# Mutating a nanobody against a bacterial glutaredoxin domain-containing protein

The starting design is a nanobody (VHH) with this sequence: EVQLVESGGGLVQPGRSLTLSCAASGFTFSVLGMGWYRQAPGKQRELVAAIGTRGTEYADSVKGRFTISRDNAKNSIYLQMNSLRPEDTALYYCALITDFRRVRDVDDLAYWGQGTQVTVSS

Its target is a bacterial glutaredoxin domain-containing protein, or possibly one domain of it: MQIMELYFYEDCEYSQIVIHTISKLKILDKITFKDIRLNPDYAKELEDLTGNITVPCLLKEEGFIKEAKEIRKYLVSNFL

Predicted starting complex, target first:
Amino acid sequence: MQIMELYFYEDCEYSQIVIHTISKLKILDKITFKDIRLNPDYAKELEDLTGNITVPCLLKEEGFIKEAKEIRKYLVSNFL
Amino acid sequence: EVQLVESGGGLVQPGRSLTLSCAASGFTFSVLGMGWYRQAPGKQRELVAAIGTRGTEYADSVKGRFTISRDNAKNSIYLQMNSLRPEDTALYYCALITDFRRVRDVDDLAYWGQGTQVTVSS
Repeated sequence: MQIMELYFYEDCEYSQIVIHTISKLKILDKITFKDIRLNPDYAKELEDLTGNITVPCLLKEEGFIKEAKEIRKYLVSNFL
Repeated sequence: EVQLVESGGGLVQPGRSLTLSCAASGFTFSVLGMGWYRQAPGKQRELVAAIGTRGTEYADSVKGRFTISRDNAKNSIYLQMNSLRPEDTALYYCALITDFRRVRDVDDLAYWGQGTQVTVSS
């Protein structure tokens, strides 16, 4: 089972574009959501892994993707 | 797999109380919102109450009578329904809310339970 991680915060408009895509693709069960404002350890984790705390960020087996458009494109291509 | 399972519906007399429960699984429960929606025969599905990480939202028709709550340890939300009226009769649905700013945009919601019937009648 492949589980992806999405770093976000709730009122981030770019994060919501990605979350909306996840919901419409019906893949919420494949995503672990990491809200960097509710848990600052996730912000530090994101900075350690990617060099900054910019969200949204999708972490997957092959690496990470930042930029909402690129994340959306990846999800649509891989989950229809 | 995301699952939402409602329970607690039934037939009650006007003025009485009822508590609905929704058990959730298959997603990160504590960081997403959830809500209760209802649909009476011949009407559109409408918001009853929603709960997010930082607040709640209620339909005007239920304010002061209904209370939504959540228990993250049990991955559940609840609807305490007091002072029930015949117009509260509906099929009550639990739903997942990914954008709390759009809780009234019913067509944007993708994950729903099967519903539990509440009938308020003499």

All structures and binding outcomes here are computed, not measured. Numbering runs sequentially along each chain rather than following an antibody scheme.

All three of the nanobody's binding loops meet the target. In CDR1, T28 rests against target F33 and hydrogen-bonds to its backbone. In CDR2, T53 and R54 engage target E10. CDR3 lies along target Q16, I19, S23, K24 and K26 through L28. Outside the loops, binder E1 makes a backbone hydrogen bond to target D29.

Each trial mutates the best design so far, called the reference, and is compared with it.

## Trial 1: T to N at position 98, D to S at position 108

Predicted binding is weaker, and the reference stays. In CDR3, N98 keeps threonine's contacts with target Q16 and I19 and adds a hydrogen bond to Q16, while position 108 still only grazes target K24. Elsewhere, binder T28 leaves target F33 and binder R54 loses its salt bridge, which may outweigh the gain.

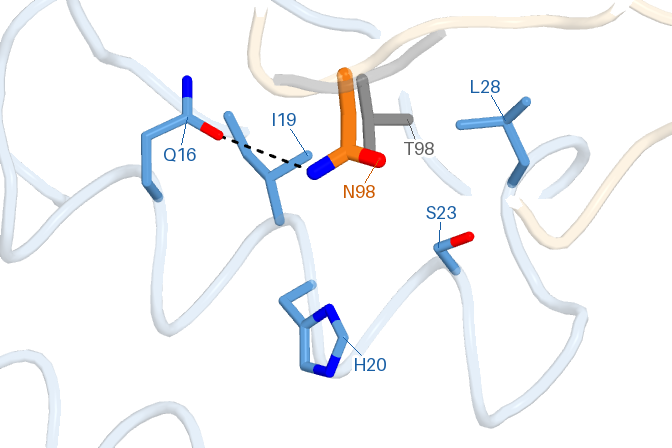
T to N at position 98 beside target Q16, I19 and S23, with the old side chain gray, the new one orange and target residues blue. Each close-up shows one of several predicted models, with close polar atoms joined by dashes; the text goes by what most predictions agree on, which may be fewer bonds.

## Trial 2: T to N at position 53, R to N at position 54, A to F at position 110

The predicted effect is positive, and all three mutations enter the reference. CDR2 gives up its hydrogen bond and salt bridge to target E10, though N53 still touches target L38. In CDR3, F110 keeps the backbone hydrogen bond to target K26 and reaches target H20, S23 and K24. Covering more helix than alanine could is a plausible source of the gain, but no mutation is isolated.

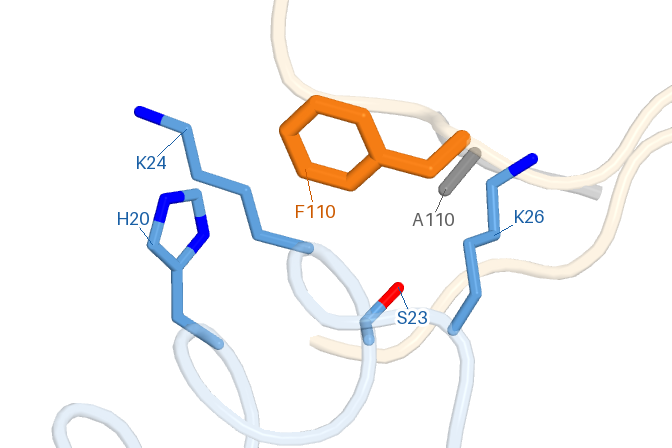
A to F at position 110, with target H20, S23, K24 and K26.

## Trial 3: L to F at position 32

This single mutation strengthens predicted binding and is kept. In CDR1, leucine hardly reaches target L28 and F33, whereas phenylalanine sits against target F8 and F33. Binder T28 also regains its hydrogen bond. The larger, flat ring probably fills this hydrophobic patch better.

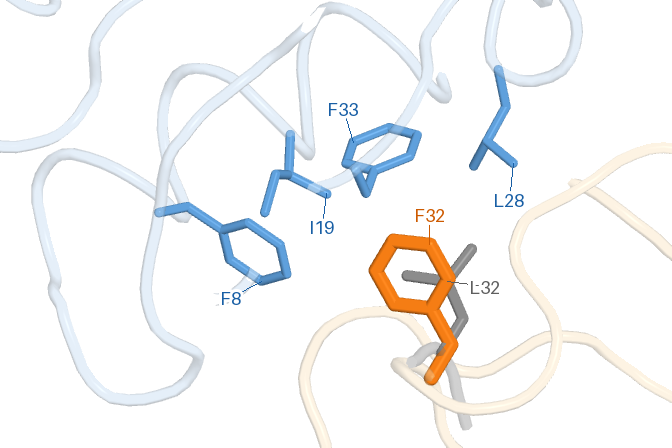
L to F at position 32, with target F8, I19, L28 and F33.

## Trial 4: N to F at position 53, F to Q at position 100, F to Y at position 110

Together these weaken predicted binding and are dropped. Position 53 still touches target L38, position 100 still skims target E10, and Y110 repeats phenylalanine's interactions. The contacts do not explain the loss.

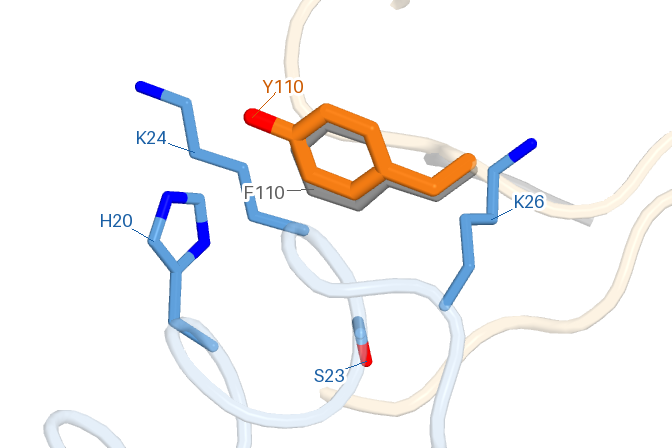
F to Y at position 110, with target H20, S23, K24 and K26.

## Trial 5: N to R at position 54, F to D at position 110

Predicted binding is stronger, making this the new reference. The restored R54 forms a salt bridge with target D11, where asparagine had no lasting contact. D110 gives up target H20 but adds a hydrogen bond to target S23 and a salt bridge with target K24. A carboxylate likely suits that hydroxyl and positive charge better than a ring does, although the two mutations are not separated here.

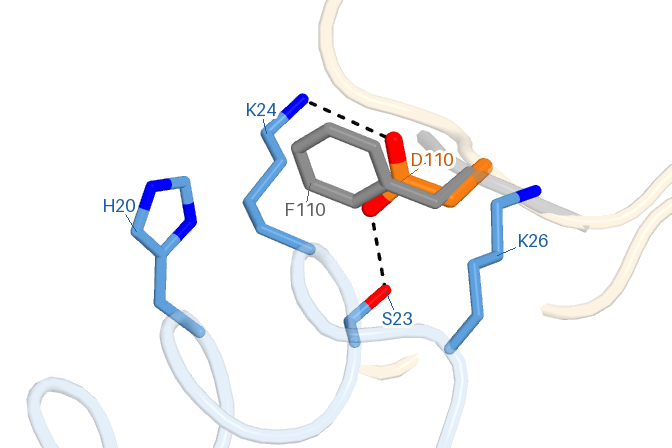
F to D at position 110, with target H20, S23, K24 and K26.

## Trial 6: F to W at position 100

Predicted binding is essentially unchanged, so F100 stays. Either ring only brushes target E10, suggesting that this CDR3 position contributes little.

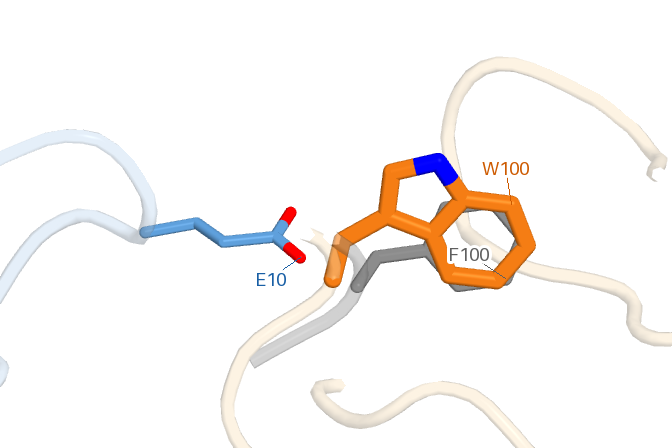
F to W at position 100, with target E10.

## Trial 7: F to Y at position 27, N to Y at position 53, D to Q at position 99

The predicted effect is strongly negative, and the reference stands. In CDR1, Y27 loses a marginal contact with target L28, while binder Y53 and Q99 remain against target L38 and Q16, respectively. Such small contact changes leave the large drop unexplained.

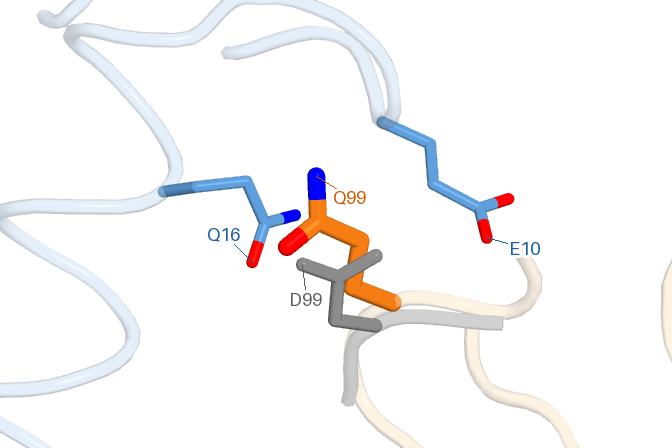
D to Q at position 99, with target E10 and Q16.

## Trial 8: T to L at position 28, F to G at position 32

This pair gives much weaker predicted binding and is discarded. Leucine lacks the hydroxyl that lets threonine bond to the backbone of target F33, and it makes no lasting contact. Glycine removes the ring that, in the reference, lies against target L28 and F33. Binder V31 and T98 pick up contacts with that patch, apparently without compensating, and T98 loses its hydrogen bond to target Q16.

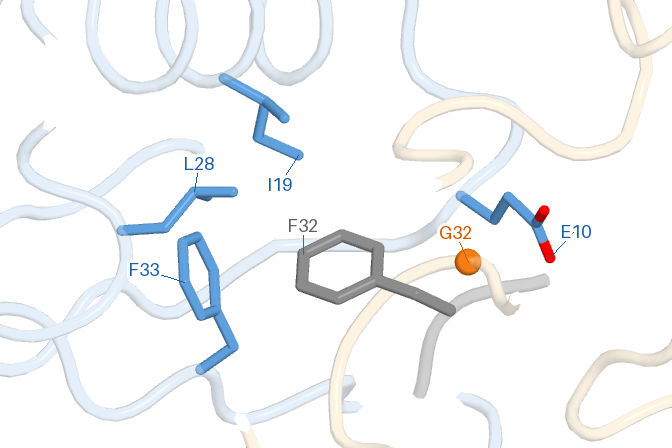
F to G at position 32, with target E10, I19, L28 and F33.

## Trial 9: V to I at position 31, F to Y at position 32, I to V at position 97

Predicted binding is far weaker, so none is kept. Binder position 31 shifts from target F8 to F33, Y32 retains phenylalanine's partners, and position 97 stays off the interface. Binder T28 loses its hold on target F33, and binder N53 leaves target L38. Extra bulk in CDR1 may be displacing these neighbors.

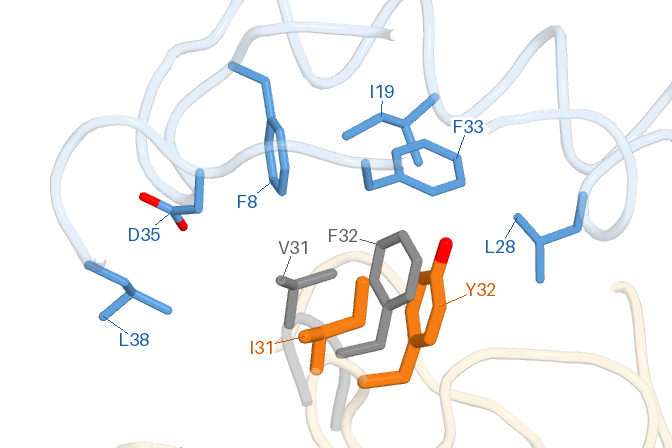
F to Y at position 32 and V to I at position 31, with target F8, L28, F33 and L38.

## Trial 10: F to Y at position 32, R to S at position 101

The pair has a large negative predicted effect and is rejected. No reliable pose emerges, so the new contacts are unknown. Serine cannot reproduce the salt bridge from binder R101 to target E13, and tyrosine may push a hydroxyl into a hydrophobic patch. Both Y32 designs fare badly, but neither tests it alone.

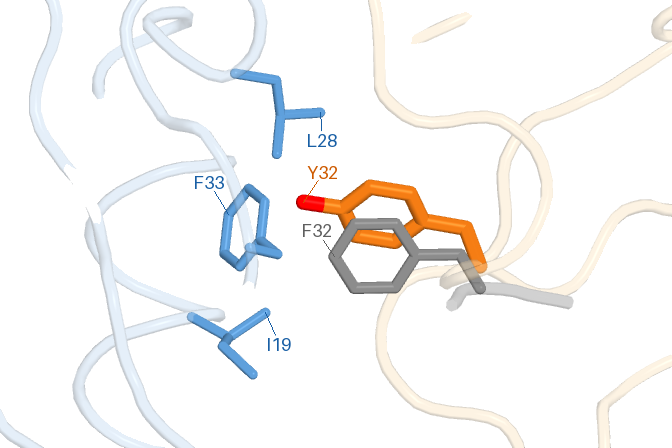
F to Y at position 32, with target I19, L28 and F33.

## Trial 11: D to T at position 99, D to L at position 110

Replacing both aspartates weakens predicted binding, and the reference holds. T99 gains a hydrogen bond to target Q16, and binder V2 now touches target L28. L110 stays against target S23 and K24 but loses the salt bridge and both hydrogen bonds, which probably costs more than those additions repay.

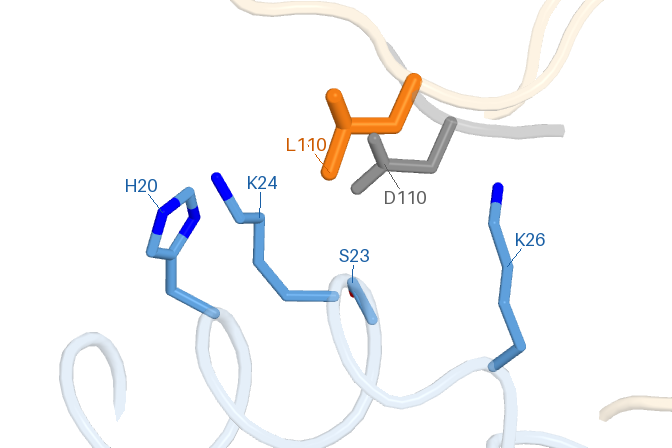
D to L at position 110, with target H20, S23, K24 and K26.

## Trial 12: V to Q at position 31

On its own, this mutation makes predicted binding much weaker, so valine stays. Glutamine trades contact with target F8 for target F33 and a hydrogen bond to the backbone of target D35. A compact nonpolar side chain seems to suit this spot better. Burying an amide means stripping away water, a cost that one new hydrogen bond may not cover.

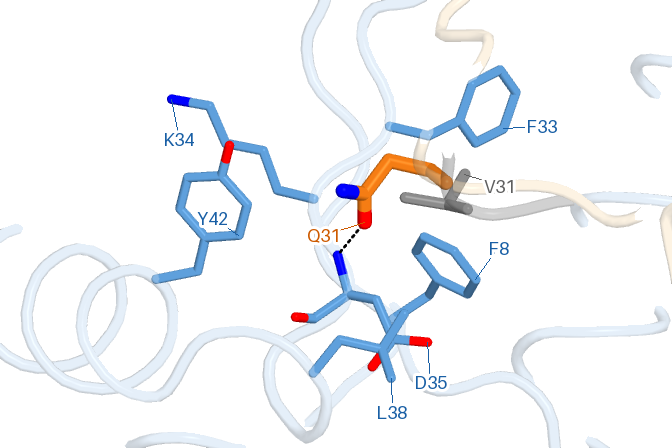
V to Q at position 31, with target F8, F33 and D35.

## Trial 13: S to K at position 30, N to F at position 53, F to M at position 100

The predicted effect is negative, and nothing carries forward. Position 30 remains out of contact, F53 still meets target L38, and M100 only grazes target E10. Binder Y111 even gains a hydrogen bond to the backbone of target L28, so the contacts offer no clear cause.

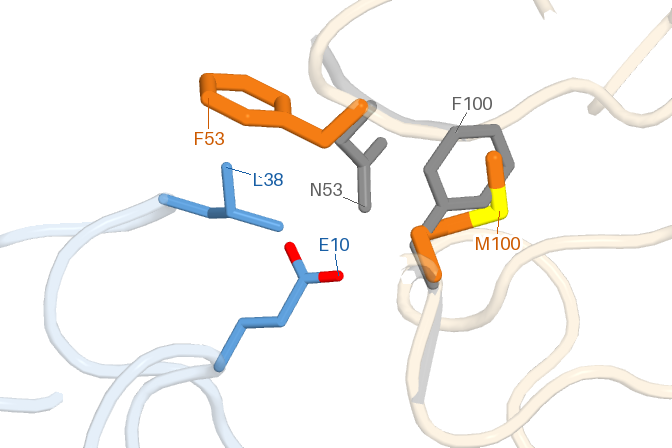
N to F at position 53 and F to M at position 100, with target E10 and L38.

## Trial 14: R to Y at position 54

The predicted effect is neutral, and R54 is retained. Tyrosine loses the salt bridge to target D11 and merely brushes target E10 and L38. That bridge appears dispensable, which indirectly points to D110 as the main contributor in trial 5.

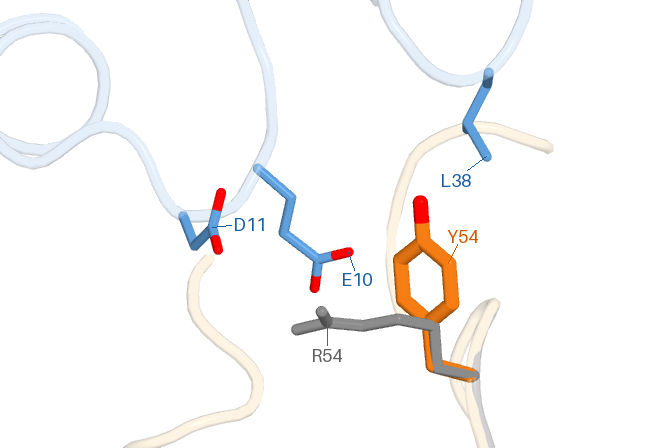
R to Y at position 54, with target E10, D11 and L38.

## Trial 15: T to I at position 28, V to L at position 31, N to M at position 53

Predicted binding weakens sharply, leaving the reference in place. Binder I28 loses both of threonine's interactions with target F33, binder L31 leaves target F8, and M53 stays on target L38. New contacts from binder F27, D107 and Y111 do not rescue the design. Disruption of CDR1 is again the likeliest explanation.

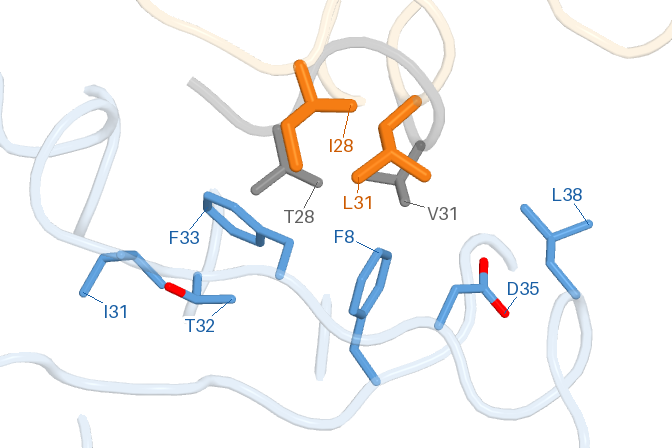
V to L at position 31 and T to I at position 28, with target F8, F33 and L38.

## Trial 16: F to K at position 100

Predicted binding stays about level, and the mutation is not adopted. Lysine replaces a glancing contact with target E10 by a salt bridge to target D11. As at position 54, pairing with this acidic loop seems to add little, perhaps because water competes for the charges.

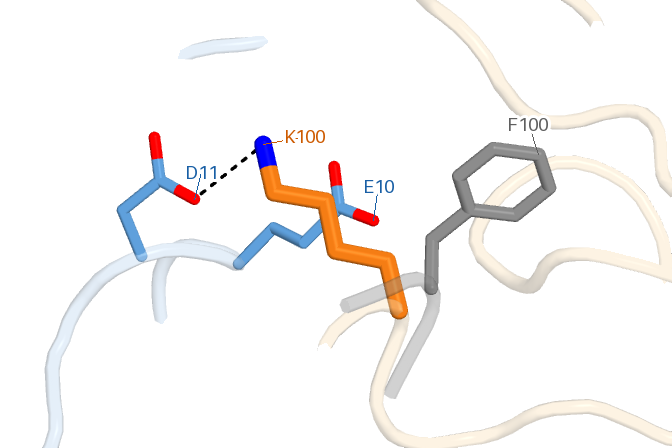
F to K at position 100, with target E10 and D11.

## The final design

The best design overall is the reference from trial 5: EVQLVESGGGLVQPGRSLTLSCAASGFTFSVFGMGWYRQAPGKQRELVAAIGNRGTEYADSVKGRFTISRDNAKNSIYLQMNSLRPEDTALYYCALITDFRRVRDVDDLDYWGQGTQVTVSS

It carries L to F at position 32, T to N at position 53 and A to D at position 110, with position 54 back to arginine. Its predicted binding is much stronger than the starting design's, and its interface is modelled with confidence.

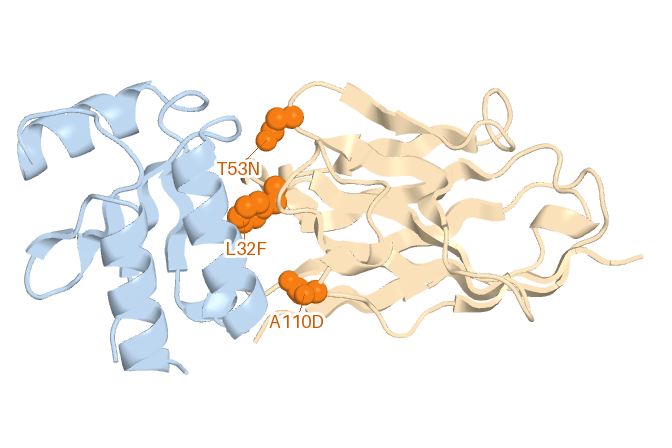
The whole final complex, with the target pale blue, the binder pale orange and side chains that differ from the start as orange spheres.

## What this target wants from a binder

The predictions favor a close fit between CDR1 and the hydrophobic patch of target F8, L28 and F33. Single mutations support phenylalanine at binder position 32 and compact valine at 31. Combined mutations suggest keeping a hydrogen-bonding threonine at 28.

In CDR3, they favor aspartate at 110, facing target S23 and K24. Binder T98, D99, R101 and Y111 supply further contacts, though none is tested alone. Positions 54 and 100 tolerate the single substitutions tried, and salt bridges to target D11 bring little predicted benefit.

The predictions argue against longer side chains at binder position 31, glycine or tyrosine at 32, and purely nonpolar residues at 28. Bulky residues at 53 also appear only in designs with weaker predicted binding, always alongside other mutations. Above all, they favor preserving the CDR1 fit over adding a hydrogen bond at its expense.